Substitutions in a minibinder against a glycerol-3-phosphate responsive antiterminator

The target is the glycerol-3-phosphate responsive antiterminator from Chloroflexota.

Target sequence: MRTQTSKAKLNSSLQYKIIPIVENRLHFARVFETPHIRTLLLRHCNLFELTTFLQRAQQREITTYVNVDQIDGIHPDEAGLTYLADHFHIHGIVSNHARVLALGKQCGLKTIQRIFAVDSTGLEMSLESVNTCDVDLLDISPALVLPHLVMRSPLPFIASGLLYTAQQIEATLLAGAEGVAVSSPDLWS

Starting binder sequence: MSRLEEIVENVEDPKMLASIFEKAIKKAKRDGKADSNEEALEVAYERIGESENLEELDEELDNS

Co-folded model of the target and the binder:
Amino acid sequence: MRTQTSKAKLNSSLQYKIIPIVENRLHFARVFETPHIRTLLLRHCNLFELTTFLQRAQQREITTYVNVDQIDGIHPDEAGLTYLADHFHIHGIVSNHARVLALGKQCGLKTIQRIFAVDSTGLEMSLESVNTCDVDLLDISPALVLPHLVMRSPLPFIASGLLYTAQQIEATLLAGAEGVAVSSPDLWS
Amino acid sequence: MSRLEEIVENVEDPKMLASIFEKAIKKAKRDGKADSNEEALEVAYERIGESENLEELDEELDNS
């Protein structure tokens, strides 16, 4: 008889490295139904949705990151980033723009730079260009390709994009990602 | 999309799919269909999602 217990143990050890990507009310409700979640990433929200989600996450002491390139109603300038940091107490931001990352660091936020793995040469050049004074962590996309690449990351990284199965998540973590950001709620548990 | 998700979930050869993805991104940029890396990824997502046979798409990308 095939035992599923050893595979379930490996899968349950992965749960702590999964970062829900929350884009709507249904995603957000699912976070609160999933008790091991300690961190989430918000994107593709308007200002009013963001306010509601952040207040609820704070009440549960969930660590929050916001992709400030993808929020309607807040410009990621000094005032907007200070507002997020001081009013909502977010832990950090995600952006693919060097100026936004520099401003976020100045505001005391953790900074995650989004890197797109569009080809081997472009990925290497992007990684070499990271300003490690302004960036704490990378988010490399699409995560699906990472197990098949040789790369040297100058910083710790999480990975996102094209992850739809537990096996794909496991392969990404074995490739060196410290966590994976996933949008499918079925993968959060 | 849901079609792309189905393809990625059910792939038998993930290394081939990753290679196809890289080729599709390069073609999107070469053909002038994308002004940014994010756009190039979106174009590649669409092309792969339209595919009925990944091996045929792989050959098409090599020949174009």

Every structure and every effect on binding described here comes from computation, with nothing measured in an experiment.

1. What does E22N do in the binder's second helix, where the glutamate rests against target D119? It brings a predicted loss relative to the starting design. The variant cannot be placed reliably on the target, so its contacts are unknown, though a shorter polar side chain may offer less surface for packing.

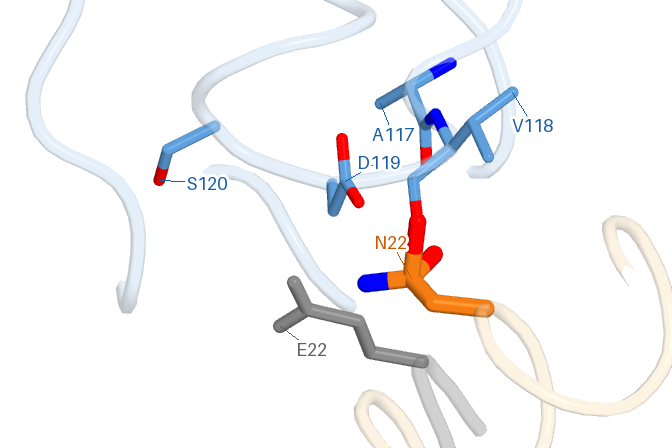
E22N is shown near target V118, D119 and S120, with the old side chain in gray, the new one in orange and target residues in blue. Dashes in these pictures mark polar contacts in a single prediction; the discussion ignores those that don't recur across predictions.

2. How does L41K fare in the third helix, where the leucine lies against target F116 and P142? The result is a predicted loss. No dependable binding arrangement emerges, plausibly because a charged lysine is costly to bury against these nonpolar rings.

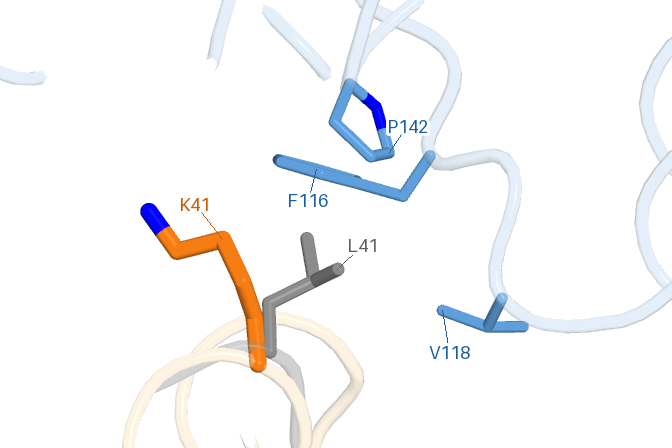
L41K is laid onto the earlier design's pose, beside target F116, V118 and P142.

3. What follows from F21R, which replaces a second-helix phenylalanine touching target L162? A loss is predicted here too. The binder's position becomes uncertain, and a likely reason is that the target's leucine offers nothing to compensate for burying arginine's charge.

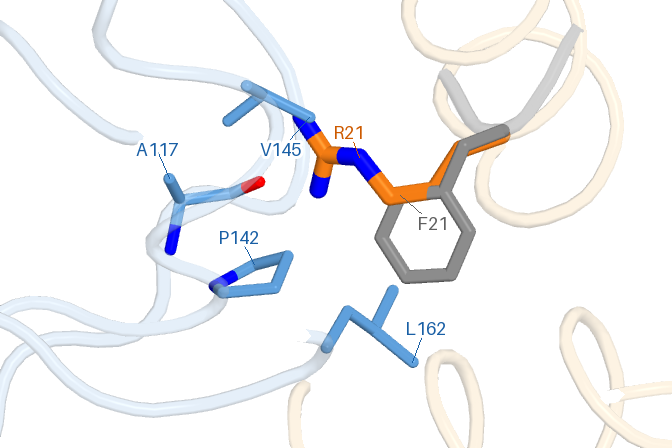
F21R is laid onto the earlier design's pose, near target P142, V145 and L162.

4. What happens with A18G, at a second-helix alanine that sits against target V145 and H148? It gives a predicted loss, leaving the starting design as the running best. The modelled complex is too uncertain to read contacts from. Glycine removes the methyl group and tends to destabilize helices, and either effect could contribute.

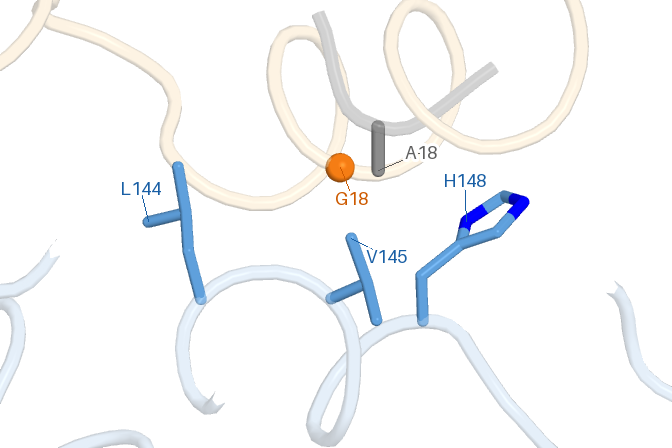
A18G appears with target L144, V145 and H148.

5. How does F21I compare, at the same phenylalanine that meets target L162? It produces a large predicted gain and becomes the running best. The isoleucine settles against target V145, while binder E38 gains a salt bridge to target R114. A smaller side chain that stays hydrophobic may let the binder seat better, bringing that charged pair together.

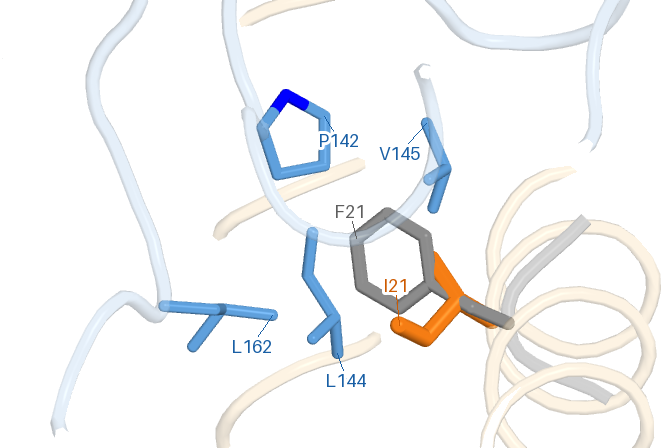
F21I is drawn among target P142, L144, V145 and L162.

6. With F21I carried forward, what does E38W do to the third helix, whose glutamate pairs with target R114 and leans on F116? The predicted loss is large. The binder shifts, and the tryptophan lies against target S120 and L149. Binder V8, A18 and E22 lose their respective contacts with target L144, H148 and D119. The bulky ring seems to find a new site at the expense of both the salt bridge and packing elsewhere.

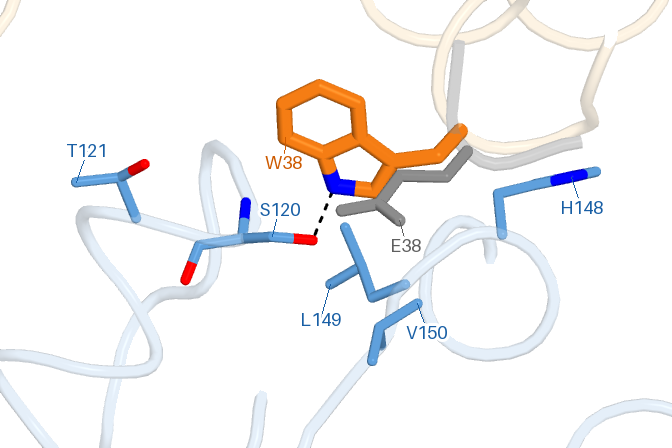
E38W is shown near target S120, H148 and L149, with the old binder laid onto the new pose.

7. What comes of E22V, at the second-helix glutamate beside target D119? Against the running best, it is a predicted loss. Valine keeps touching target D119 and also reaches V145, but binder E9 parts from target Y164, and binder K26 from target D119. A short, β-branched side chain is not well suited to a helix, and its added contact may not repay those given up.

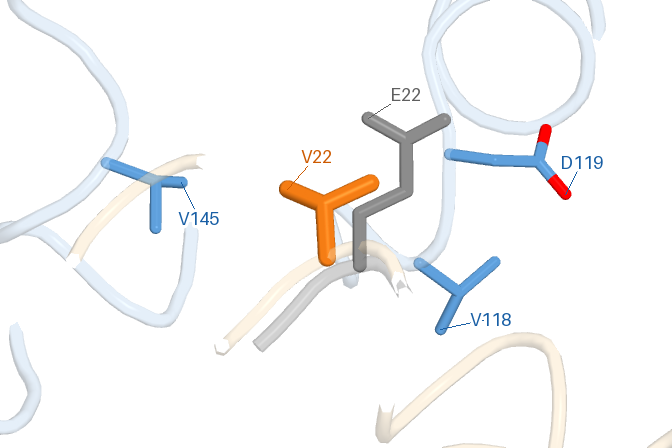
E22V appears beside target V118, D119 and V145.

8. How does the design respond to A18R, where the second-helix alanine meets target V145 and H148? It takes a large predicted loss. Arginine retains only the V145 contact, binder P14 now touches target H148, and binder V8 comes away from target L144. This suggests that the long, charged side chain cannot fit without disturbing its surroundings.

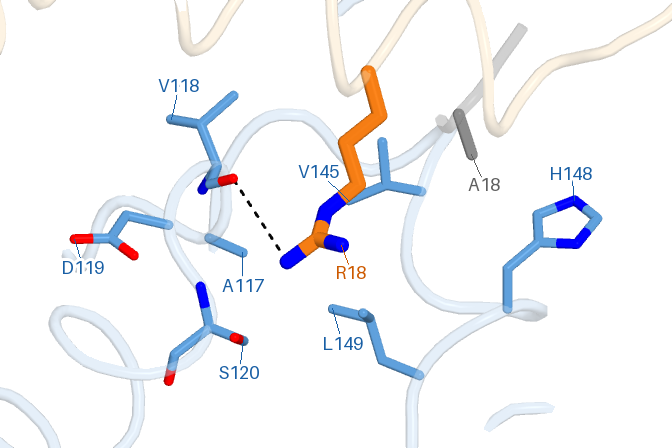
A18R is drawn with target residues including D119, V145, H148 and L149.

9. What is the effect of E38N, at the third-helix glutamate that bridges to target R114 and touches F116? A predicted loss follows. The binder docks differently, with the asparagine hydrogen-bonded to target S120. A neutral amide cannot form the salt bridge, and the new arrangement apparently does not make up for the old one.

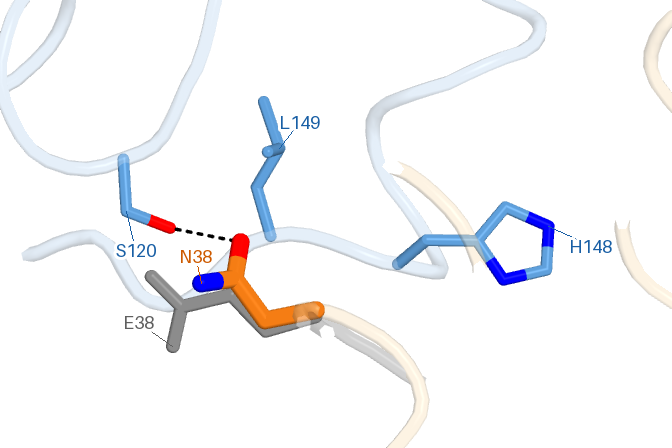
E38N is shown by target S120, H148 and L149, with the old binder laid onto the new pose.

10. And what of E38Y, replacing that same partner of target R114 and F116? Predicted binding is essentially unchanged, and the running best keeps its glutamate. The binder adopts another pose, with the tyrosine against target S120 and L149. That packing may offset the missing salt bridge, but tryptophan reaches the same residues and fares much worse, so these contacts alone do not explain the result.

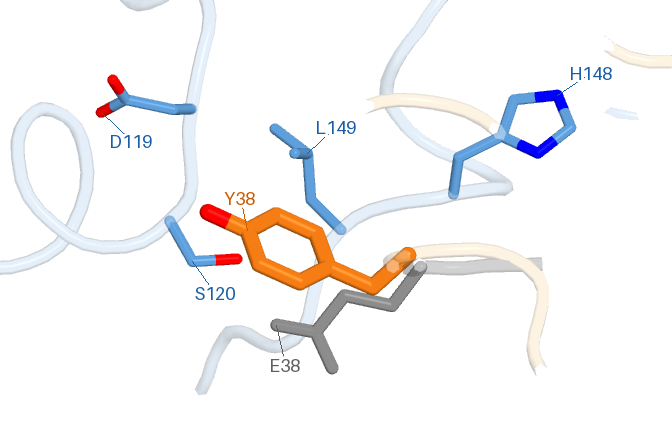
E38Y is shown by target D119, S120, H148 and L149, with the old binder laid onto the new pose.

11. What does E9M change in the first helix, where the glutamate lies along target Y164 and T165? It yields a predicted gain and joins F21I in the running best. In this model the methionine touches only target Y164. Since it adds no partner, the benefit may come from a better chemical match, as a flexible, sulfur-containing side chain suits an aromatic ring and has no charge to bury.

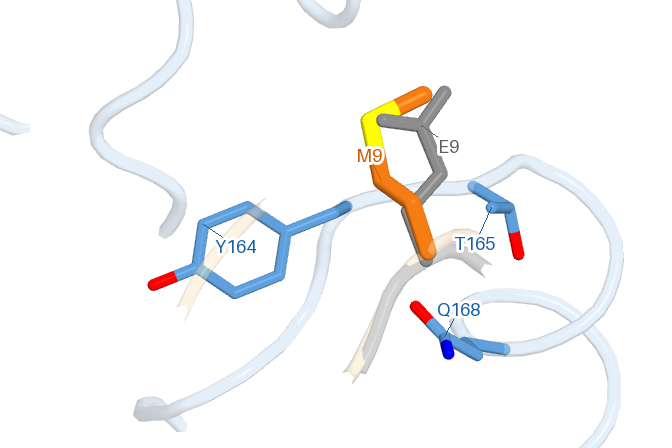
E9M appears with target Y164, T165 and Q168.

12. How does E22M turn out, at the second-helix glutamate that touches the likewise negative target D119? A gain is predicted, and the substitution is carried forward. Methionine reaches target V145 and L149. Binder I25 takes over from L41 in touching target P142, and binder K26 loses its packing against target D119. Relief of charge repulsion probably helps, but asparagine and valine also remove the charge and both lose, so methionine's nonpolar reach is the likelier distinction.

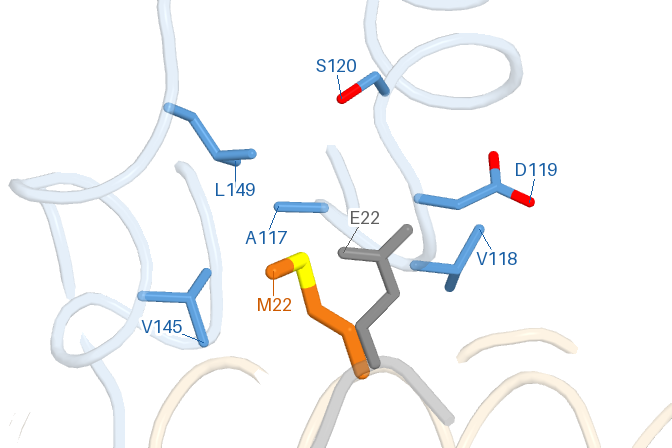
E22M is drawn with target residues including D119, V145 and L149.

13. What does A18L do on this running best, whose second-helix alanine still rests on target V145 and H148? The outcome is a large predicted loss. Leucine keeps both partners, and contacts form between binder M22 and target D119 and between binder L41 and target P142. However, binder L17 leaves target L144, and binder I21 leaves target V145 and L162. The extra bulk seems to prop the helix away from the hydrophobic surface.

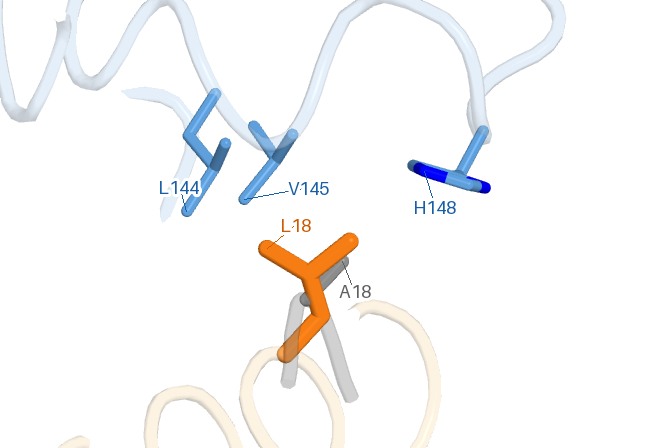
A18L appears beside target L144, V145 and H148.

14. What happens with K15F, at a lysine early in the second helix that lies against target H148? It causes a large predicted loss. The phenylalanine only grazes the histidine, perhaps leaving a hydrophobic ring exposed, although so small a change in contacts does not account for the size of the effect.

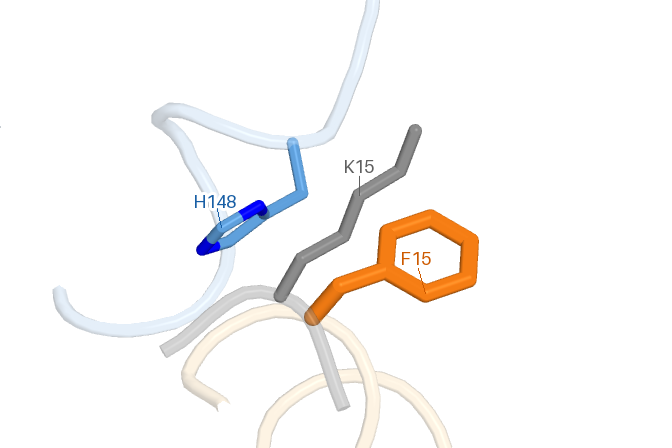
K15F is shown with target H148.

15. How does K15H fare at that same lysine next to target H148? The prediction stays about level, so the running best retains lysine. The new histidine maintains the contact with target H148, suggesting that either polar side chain can serve here.

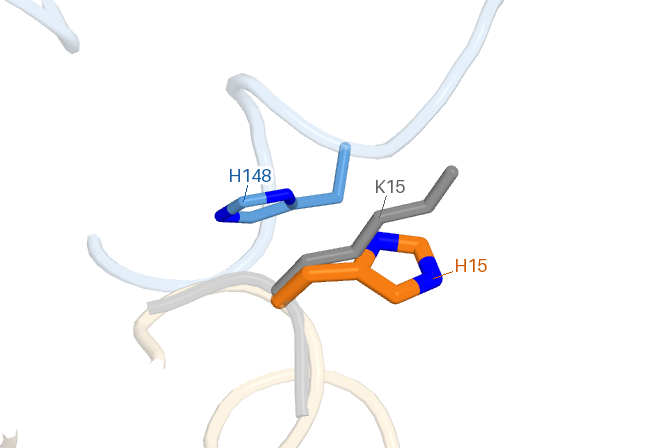
K15H is drawn next to target H148.

Which design comes out best overall? It is E9M+F21I+E22M, with a large predicted gain over the start and a confidently modelled interface.

Final binder sequence: MSRLEEIVMNVEDPKMLASIIMKAIKKAKRDGKADSNEEALEVAYERIGESENLEELDEELDNS

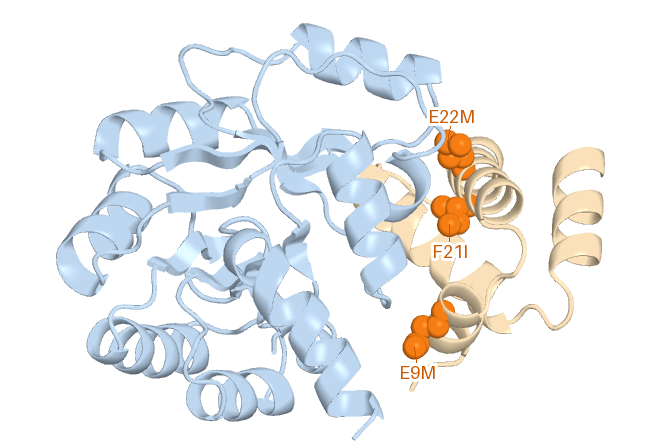
The whole final complex is shown with the target in pale blue, the binder in pale orange and the side chains of E9M+F21I+E22M as orange spheres.

What, then, does this target want from a binder? The predictions favor well-fitted nonpolar side chains across its hydrophobic surface. In the first helix, binder L4 covers target L162, while binder V8 meets target L144 and Y164 and makes a backbone hydrogen bond to target Q168. Methionine is preferred to glutamate at binder position 9, where it touches target Y164 and T165 in the final model.

In the second helix, size appears to matter as much as chemistry. The predictions favor alanine at binder position 18, against target V145 and H148; isoleucine at 21, against target V145 and L162; and a long, nonpolar methionine at 22, reaching target V145 and L149. Lysine or histidine suits binder position 15. Binder I25 adds packing against target V118 and P142, and binder K26 forms a salt bridge with target D119 in the final model.

In the third helix, the predictions favor leucine at binder position 41, against target F116, and glutamate at 38, paired with target R114, although tyrosine there does about as well in a different pose. Across the binder, they argue against positive charge at 21 or 41, glycine or bulky side chains at 18, short replacements at 22, phenylalanine at 15, and tryptophan or asparagine at 38.